Student: The target is a TOBE domain-containing protein from Eubacteriales: MKLSARNKFIGKVTDVTRGAVNGIVKIELSNGQHITSSITLEAIDDLDITVGKEVTAIIKSTSVLIGRGQLTLSARNKLSGTIIDINRGAVNAIVKVELPSNVVISSSITLEAVDELDLTVGTEVTAVVKASEVLIMA
The starting nanobody, numbered sequentially along its chain, is: QVQLQESGGGLVQPGGSLRLSCAASGSVSSIVLMGWYRQAPGKQRELVAAINSNGSINYADSVKGRFTISRDNAKNTVYLQMNSLKPEDTAVYYCTAVLRGVNFRYWGQGTQVTVSS

Structure prediction before any mutation:
Amino acid sequence: MKLSARNKFIGKVTDVTRGAVNGIVKIELSNGQHITSSITLEAIDDLDITVGKEVTAIIKSTSVLIGRGQLTLSARNKLSGTIIDINRGAVNAIVKVELPSNVVISSSITLEAVDELDLTVGTEVTAVVKASEVLIMA
Amino acid sequence: QVQLQESGGGLVQPGGSLRLSCAASGSVSSIVLMGWYRQAPGKQRELVAAINSNGSINYADSVKGRFTISRDNAKNTVYLQMNSLKPEDTAVYYCTAVLRGVNFRYWGQGTQVTVSS
Repeated sequence: MKLSARNKFIGKVTDVTRGAVNGIVKIELSNGQHITSSITLEAIDDLDITVGKEVTAIIKSTSVLIGRGQLTLSARNKLSGTIIDINRGAVNAIVKVELPSNVVISSSITLEAVDELDLTVGTEVTAVVKASEVLIMA
Repeated sequence: QVQLQESGGGLVQPGGSLRLSCAASGSVSSIVLMGWYRQAPGKQRELVAAINSNGSINYADSVKGRFTISRDNAKNTVYLQMNSLKPEDTAVYYCTAVLRGVNFRYWGQGTQVTVSS
């Protein structure tokens, strides 16, 4: 896999809900948390996505938002964790958030966002991802 | 994949010192974070010290000034120098690593540190 600054989570499909155009796929990760993906019905059919199938959820680090405190966003995926690393580049930082059971998600955010949210190692945060930003590889 | 091998634990009196080592093998060129956590009986595993690939270091408040983390890149090894040890430092110490492109933290098997007179 050659996607830059990416997150890959192996999991098992626990639910597939088909709408008119898109389907909602729920994936249980190794840590018991769930990730929700919204993809087309065509993709569900082409990848043969069914309950029980092992899949990989792929999330670009730039699609992961970091929030502190009470969140009122409409995003389907809100994953609580603790910051374990902040690697500052020239304009962006890669923030690593540890989720339950050793799972780690990376977020690429601006240095301004790191400073505005007062993010440091040890800060409790929520990693936020829209369901439409979760790719599935089967 | 990485394997992490800790060494250097043992029994020491209060005020004493120990040096822990953790050697990494496998996909070591991908390591972006290494460090130490500890777990005392009945408690949750907690950060002690970590060092990332650009050299930034973080310590738990309870060990600042007493513990020093360092890294030997040629040997893919991190060290934890523990000075002025106290009974509350008694725990199993675990080496840990995070790899670039891998969304899972790796753990060593742990090494016991006991501070008792």
Where do they meet?

Tutor: Mostly on the target's strands, at R6 to F9, I84 to N87, K96, E98 and N102 to S106, with loop residues S101 and V121. All structures and binding outcomes here come from a model, and none is measured.

Student: The binder's N103, in CDR3, hydrogen-bonds to target N7 and the backbones of K8 and V104, and packs against F9. What does N103->H do?

Tutor: The predicted loss is large, and the model cannot place the binder reliably. A ring probably fits poorly where the small amide makes several bonds.

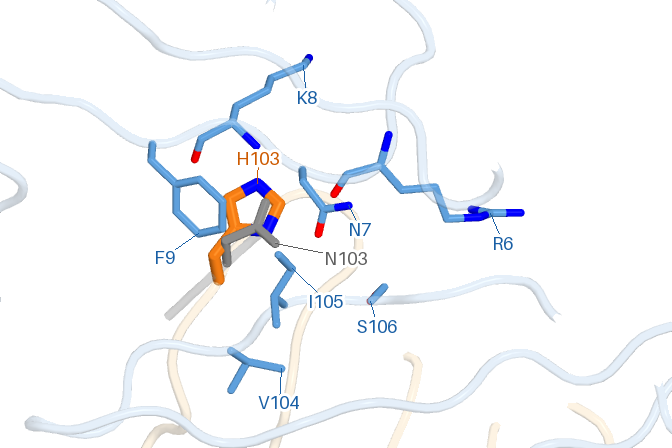
N103->H beside target N7, K8, F9 and V104, with the old side chain gray, the new one orange and the target blue. In every panel, a dashed line is a polar contact in that particular model; the description keeps to bonds found in a majority of the models.

Student: And N103->L, at those same contacts?

Tutor: It is predicted to be strongly deleterious, again without a dependable pose. Leucine is near asparagine in size but has no side-chain hydrogen bonds, suggesting that polarity matters here.

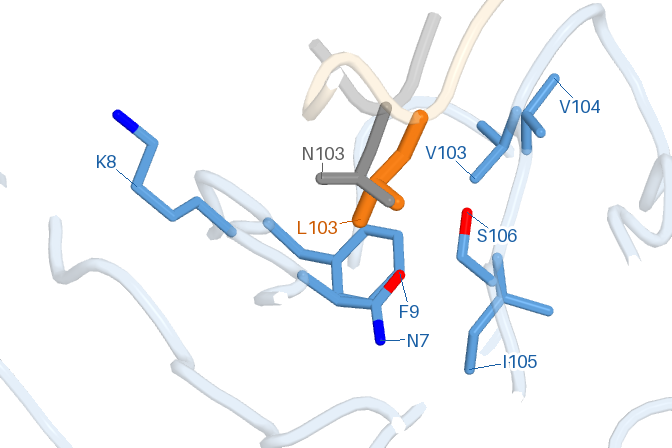
N103->L, overlaid on the earlier design's pose, near target N7, F9 and V104.

Student: What about S53->R/F104->M/R105->H? S53, in CDR2, grazes target N87. In CDR3, F104 rests on target N102, while R105 pairs backbones with N102, packs against I84 and forms a salt bridge with E98.

Tutor: This variant is far less likely to bind, by the model. No clear pose emerges, and the three changes cannot be judged separately.

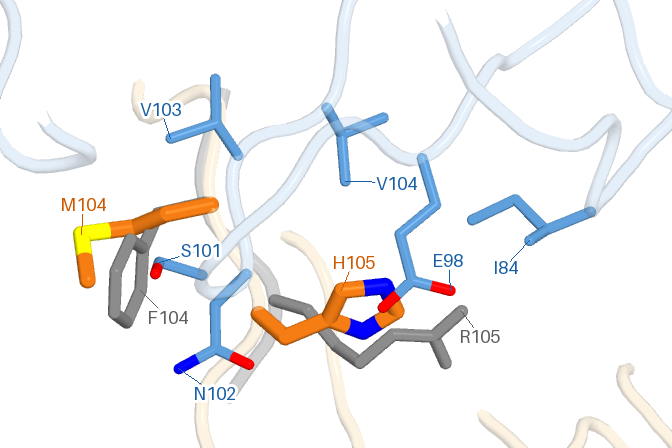
R105->H and F104->M near target I84, E98 and N102.

Student: N54, in CDR2, packs against and hydrogen-bonds to target N87. How does N54->S/R105->L fare, given R105's bridge to target E98?

Tutor: It is a predicted gain and becomes the running best. S54 keeps the N87 bond, and L105 keeps the backbone pairing and packs against target N102. The bridge goes, but the binder's framework Y37 now bonds to E98, perhaps compensating. Either change could be responsible.

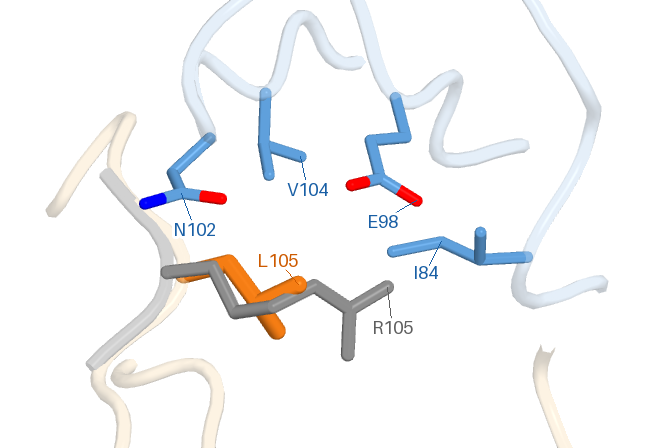
R105->L near target I84, E98, N102 and V104.

Student: And I57->T/L105->A? I57, in CDR2, has no lasting contact, while L105 lies against target N102.

Tutor: A large predicted loss follows, with the binder's placement uncertain. Alanine may leave too little packing beside the paired backbones, though T57 could also contribute.

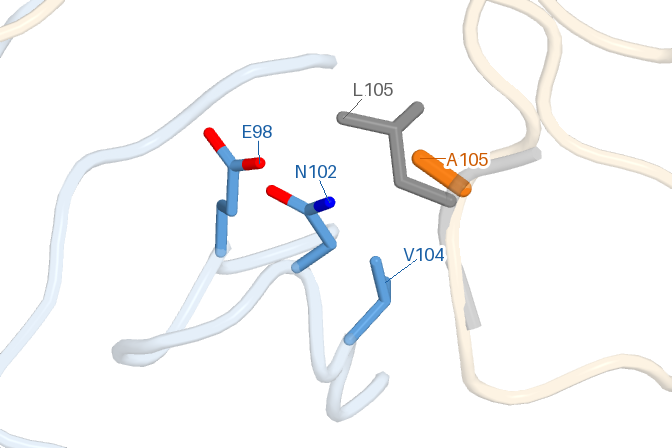
L105->A near target E98, N102 and V104.

Student: V32, in CDR1, only brushes target K96. What happens with V32->D?

Tutor: It is predicted to be strongly beneficial and is carried forward. D32 packs against K96 and forms a salt bridge with it. Pairing opposite charges probably outweighs losing the binder's Y37 bond and its W107 packing on target N102.

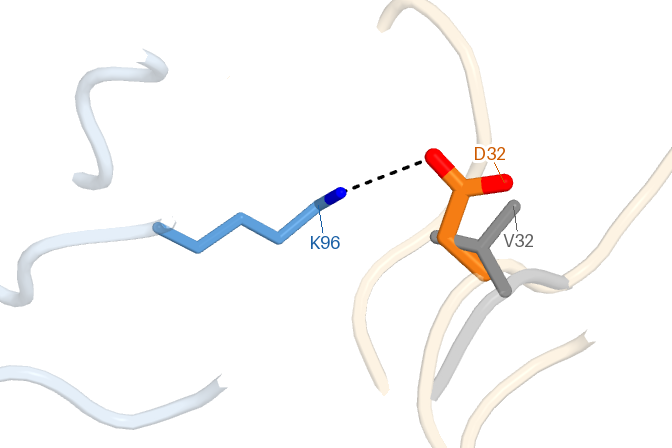
V32->D beside target K96.

Student: The binder's V98, in CDR3, also packs against target K96. What about V98->G?

Tutor: The model makes binding much less likely. G98 has no steady contact, and the binder's D32 and L33 lose packing on target K96 and I84, despite some new contacts elsewhere. Valine may support this whole patch.

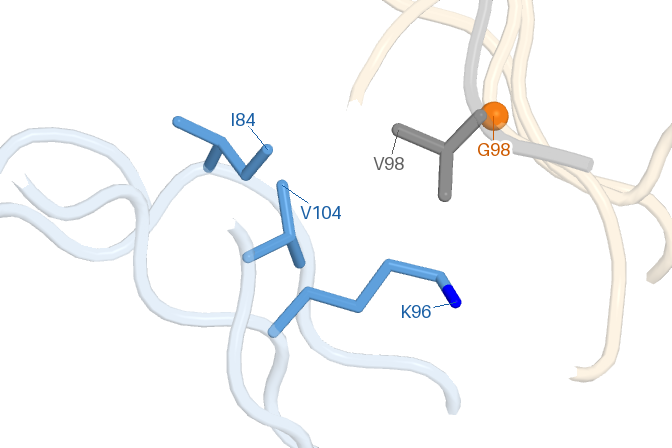
V98->G near target I84, K96 and V104.

Student: L33, in CDR1, lies against target I84 and D85, and the binder's F104 against target N102. What does L33->K/F104->I give?

Tutor: A large predicted loss, with no trustworthy pose. Lysine's charge may suit the hydrophobic I84 poorly, but I104 confounds that reading.

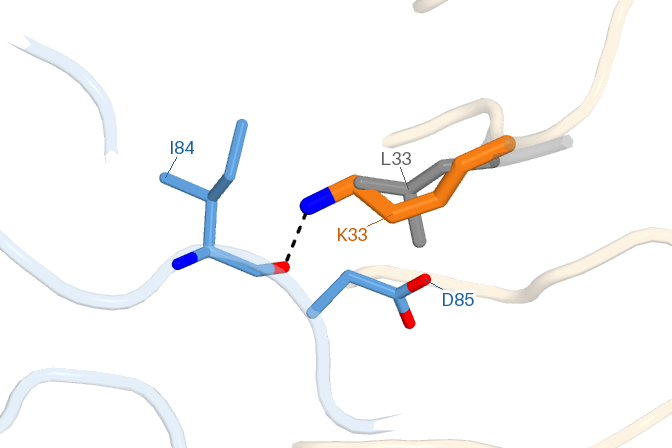
L33->K beside target I84 and D85.

Student: And V98->A, at the contact with target K96?

Tutor: It is predicted to be deleterious, though less so than glycine. A98 still reaches K96, while the binder's L105 trades target E98 for I84. The order of valine, alanine, then glycine suggests that nonpolar bulk helps.

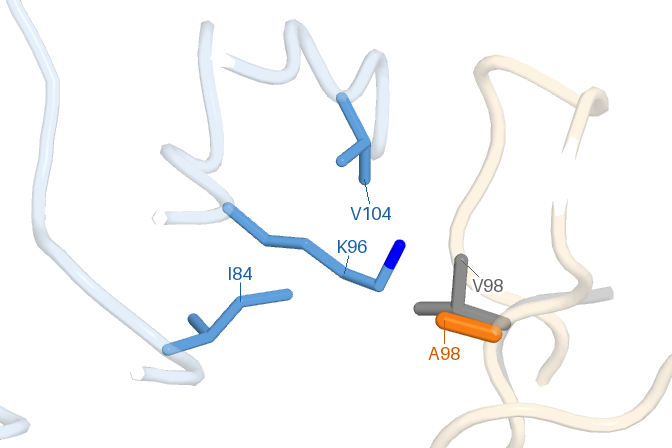
V98->A near target I84, K96 and V104.

Student: What of V28->I/S30->G/V102->R? These binder residues, two in CDR1 and one in CDR3, have no steady target contact.

Tutor: Together they bring a predicted gain, giving a new running best. None of the new residues engages the target steadily, and the binder's L105 loses its packing on target E98, so the contacts do not explain it.

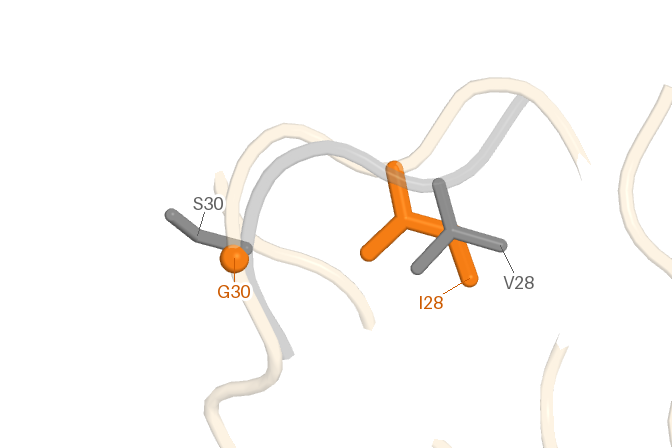
V28->I and S30->G, with no target residue close enough to draw.

Student: The binder's D32 bridges to target K96. What if it reverts, D32->V?

Tutor: Binding becomes less likely, by the model. V32 packs against K96 but cannot pair with its charge, which supports the salt bridge as the source of aspartate's advantage.

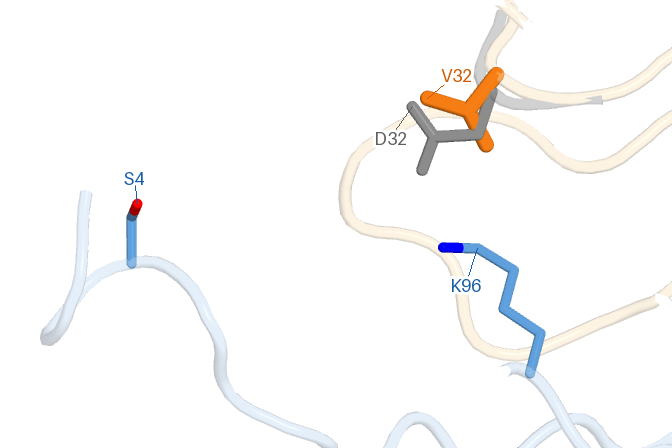
D32->V near target S4 and K96.

Student: And L33->R/G101->Q? L33 covers target I84 and D85, while the binder's G101, in CDR3, makes no regular contact.

Tutor: The pair is predicted to be strongly deleterious. R33 keeps that packing and bonds to I84's backbone, the binder's R45 bridges to target E98, and Q101 stays uninvolved. The added contacts leave the loss unexplained; a poorly placed charge or the loss of a flexible glycine might matter.

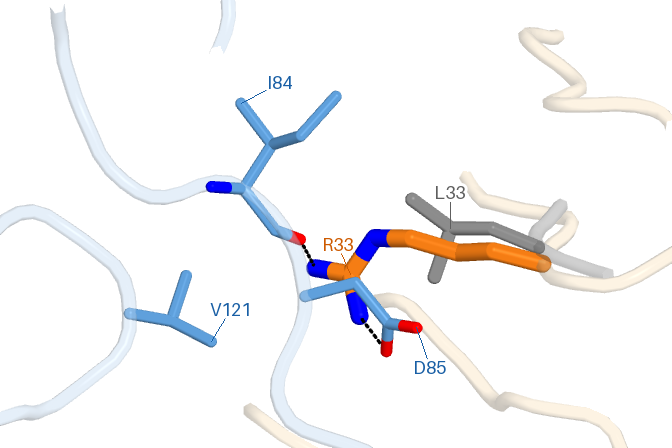
L33->R near target I84, D85 and V121.

Student: The binder's F104 packs against target N102. How does F104->R do?

Tutor: It is predicted to be neutral, so phenylalanine stays. Arginine packs against N102 too, suggesting that this contact needs no aromatic ring.

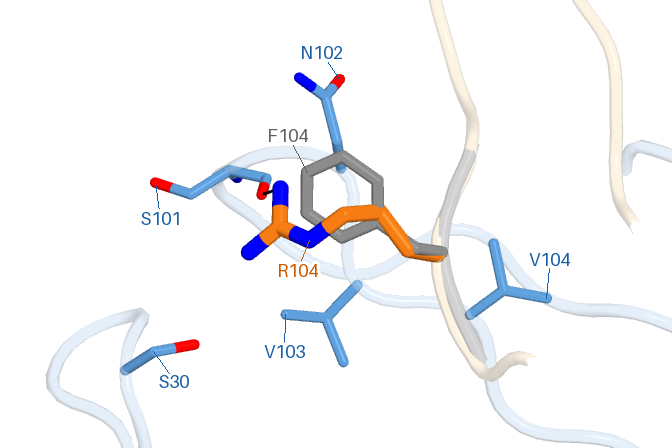
F104->R near target S101, N102, V103 and V104.

Student: What about N52->T/N103->R? N52, in CDR2, bonds to target D85 and the backbone of I86, and N103 has its network around target N7.

Tutor: The predicted loss is large, and no convincing pose is found. Both changes replace hydrogen-bonding amides, and arginine is probably too long for 103, but neither is isolated.

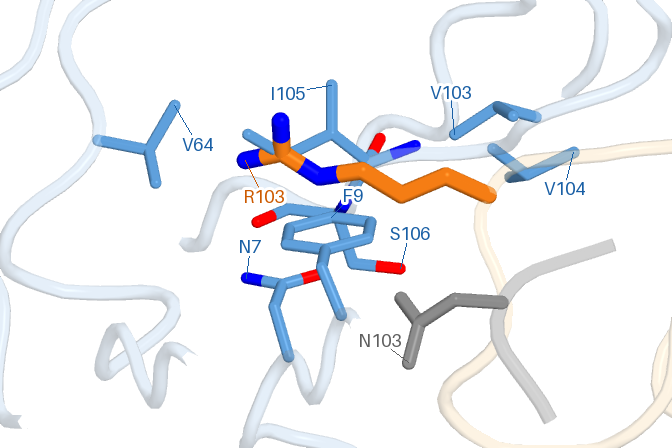
N103->R, overlaid on the earlier design's pose, near target N7, F9 and V104.

Student: And L33->A/S54->T/N103->T, where the old residues meet target I84 and D85, N87, and the N7 patch, respectively?

Tutor: This variant is much less likely to bind, by the model. A33 loses target I84, and T54 merely skims N87. T103 keeps target F9, the K8 bond and the backbone pairing with V104, but loses N7 and the side-chain bond to V104. Any of these losses could contribute.

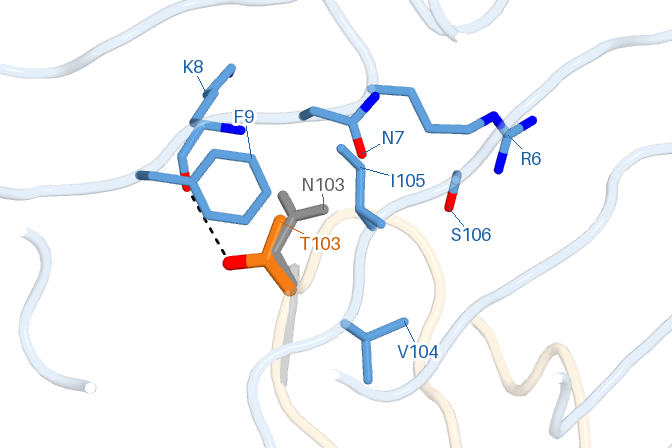
N103->T near target N7, K8, F9 and V104.

Student: Which design comes out best overall?

Tutor: The one carrying V28->I/S30->G/V32->D/N54->S/V102->R/R105->L: QVQLQESGGGLVQPGGSLRLSCAASGSISGIDLMGWYRQAPGKQRELVAAINSSGSINYADSVKGRFTISRDNAKNTVYLQMNSLKPEDTAVYYCTAVLRGRNFLYWGQGTQVTVSS
It is predicted to be far more likely to bind than the start, with a confidently modelled interface.

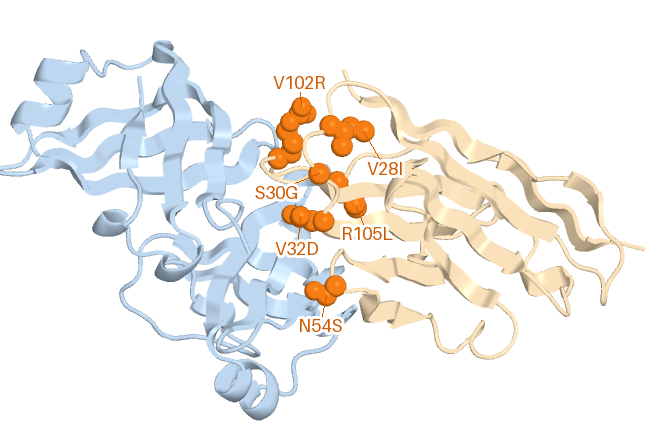
The final complex, with the target pale blue, the binder pale orange and the changed side chains as orange spheres.

Student: So what does this target want from a binder?

Tutor: The predictions favor CDR3 pairing its backbone with target N102 and V104, with asparagine at binder position 103 bonding to target N7 and K8. At target K96, they favor an acidic residue at binder 32 and valine's bulk at 98. The binder's L33 covers target I84, while its N52, S53 and S54 offer small polar groups to target D85 and N87. Binder 104 tolerates arginine, and leucine serves at 105 without a salt bridge.

The predictions argue against replacing N103 or shrinking V98. Less certainly, since other changes came with them, they disfavor a positive charge at binder 33 and alanine at 33 or 105.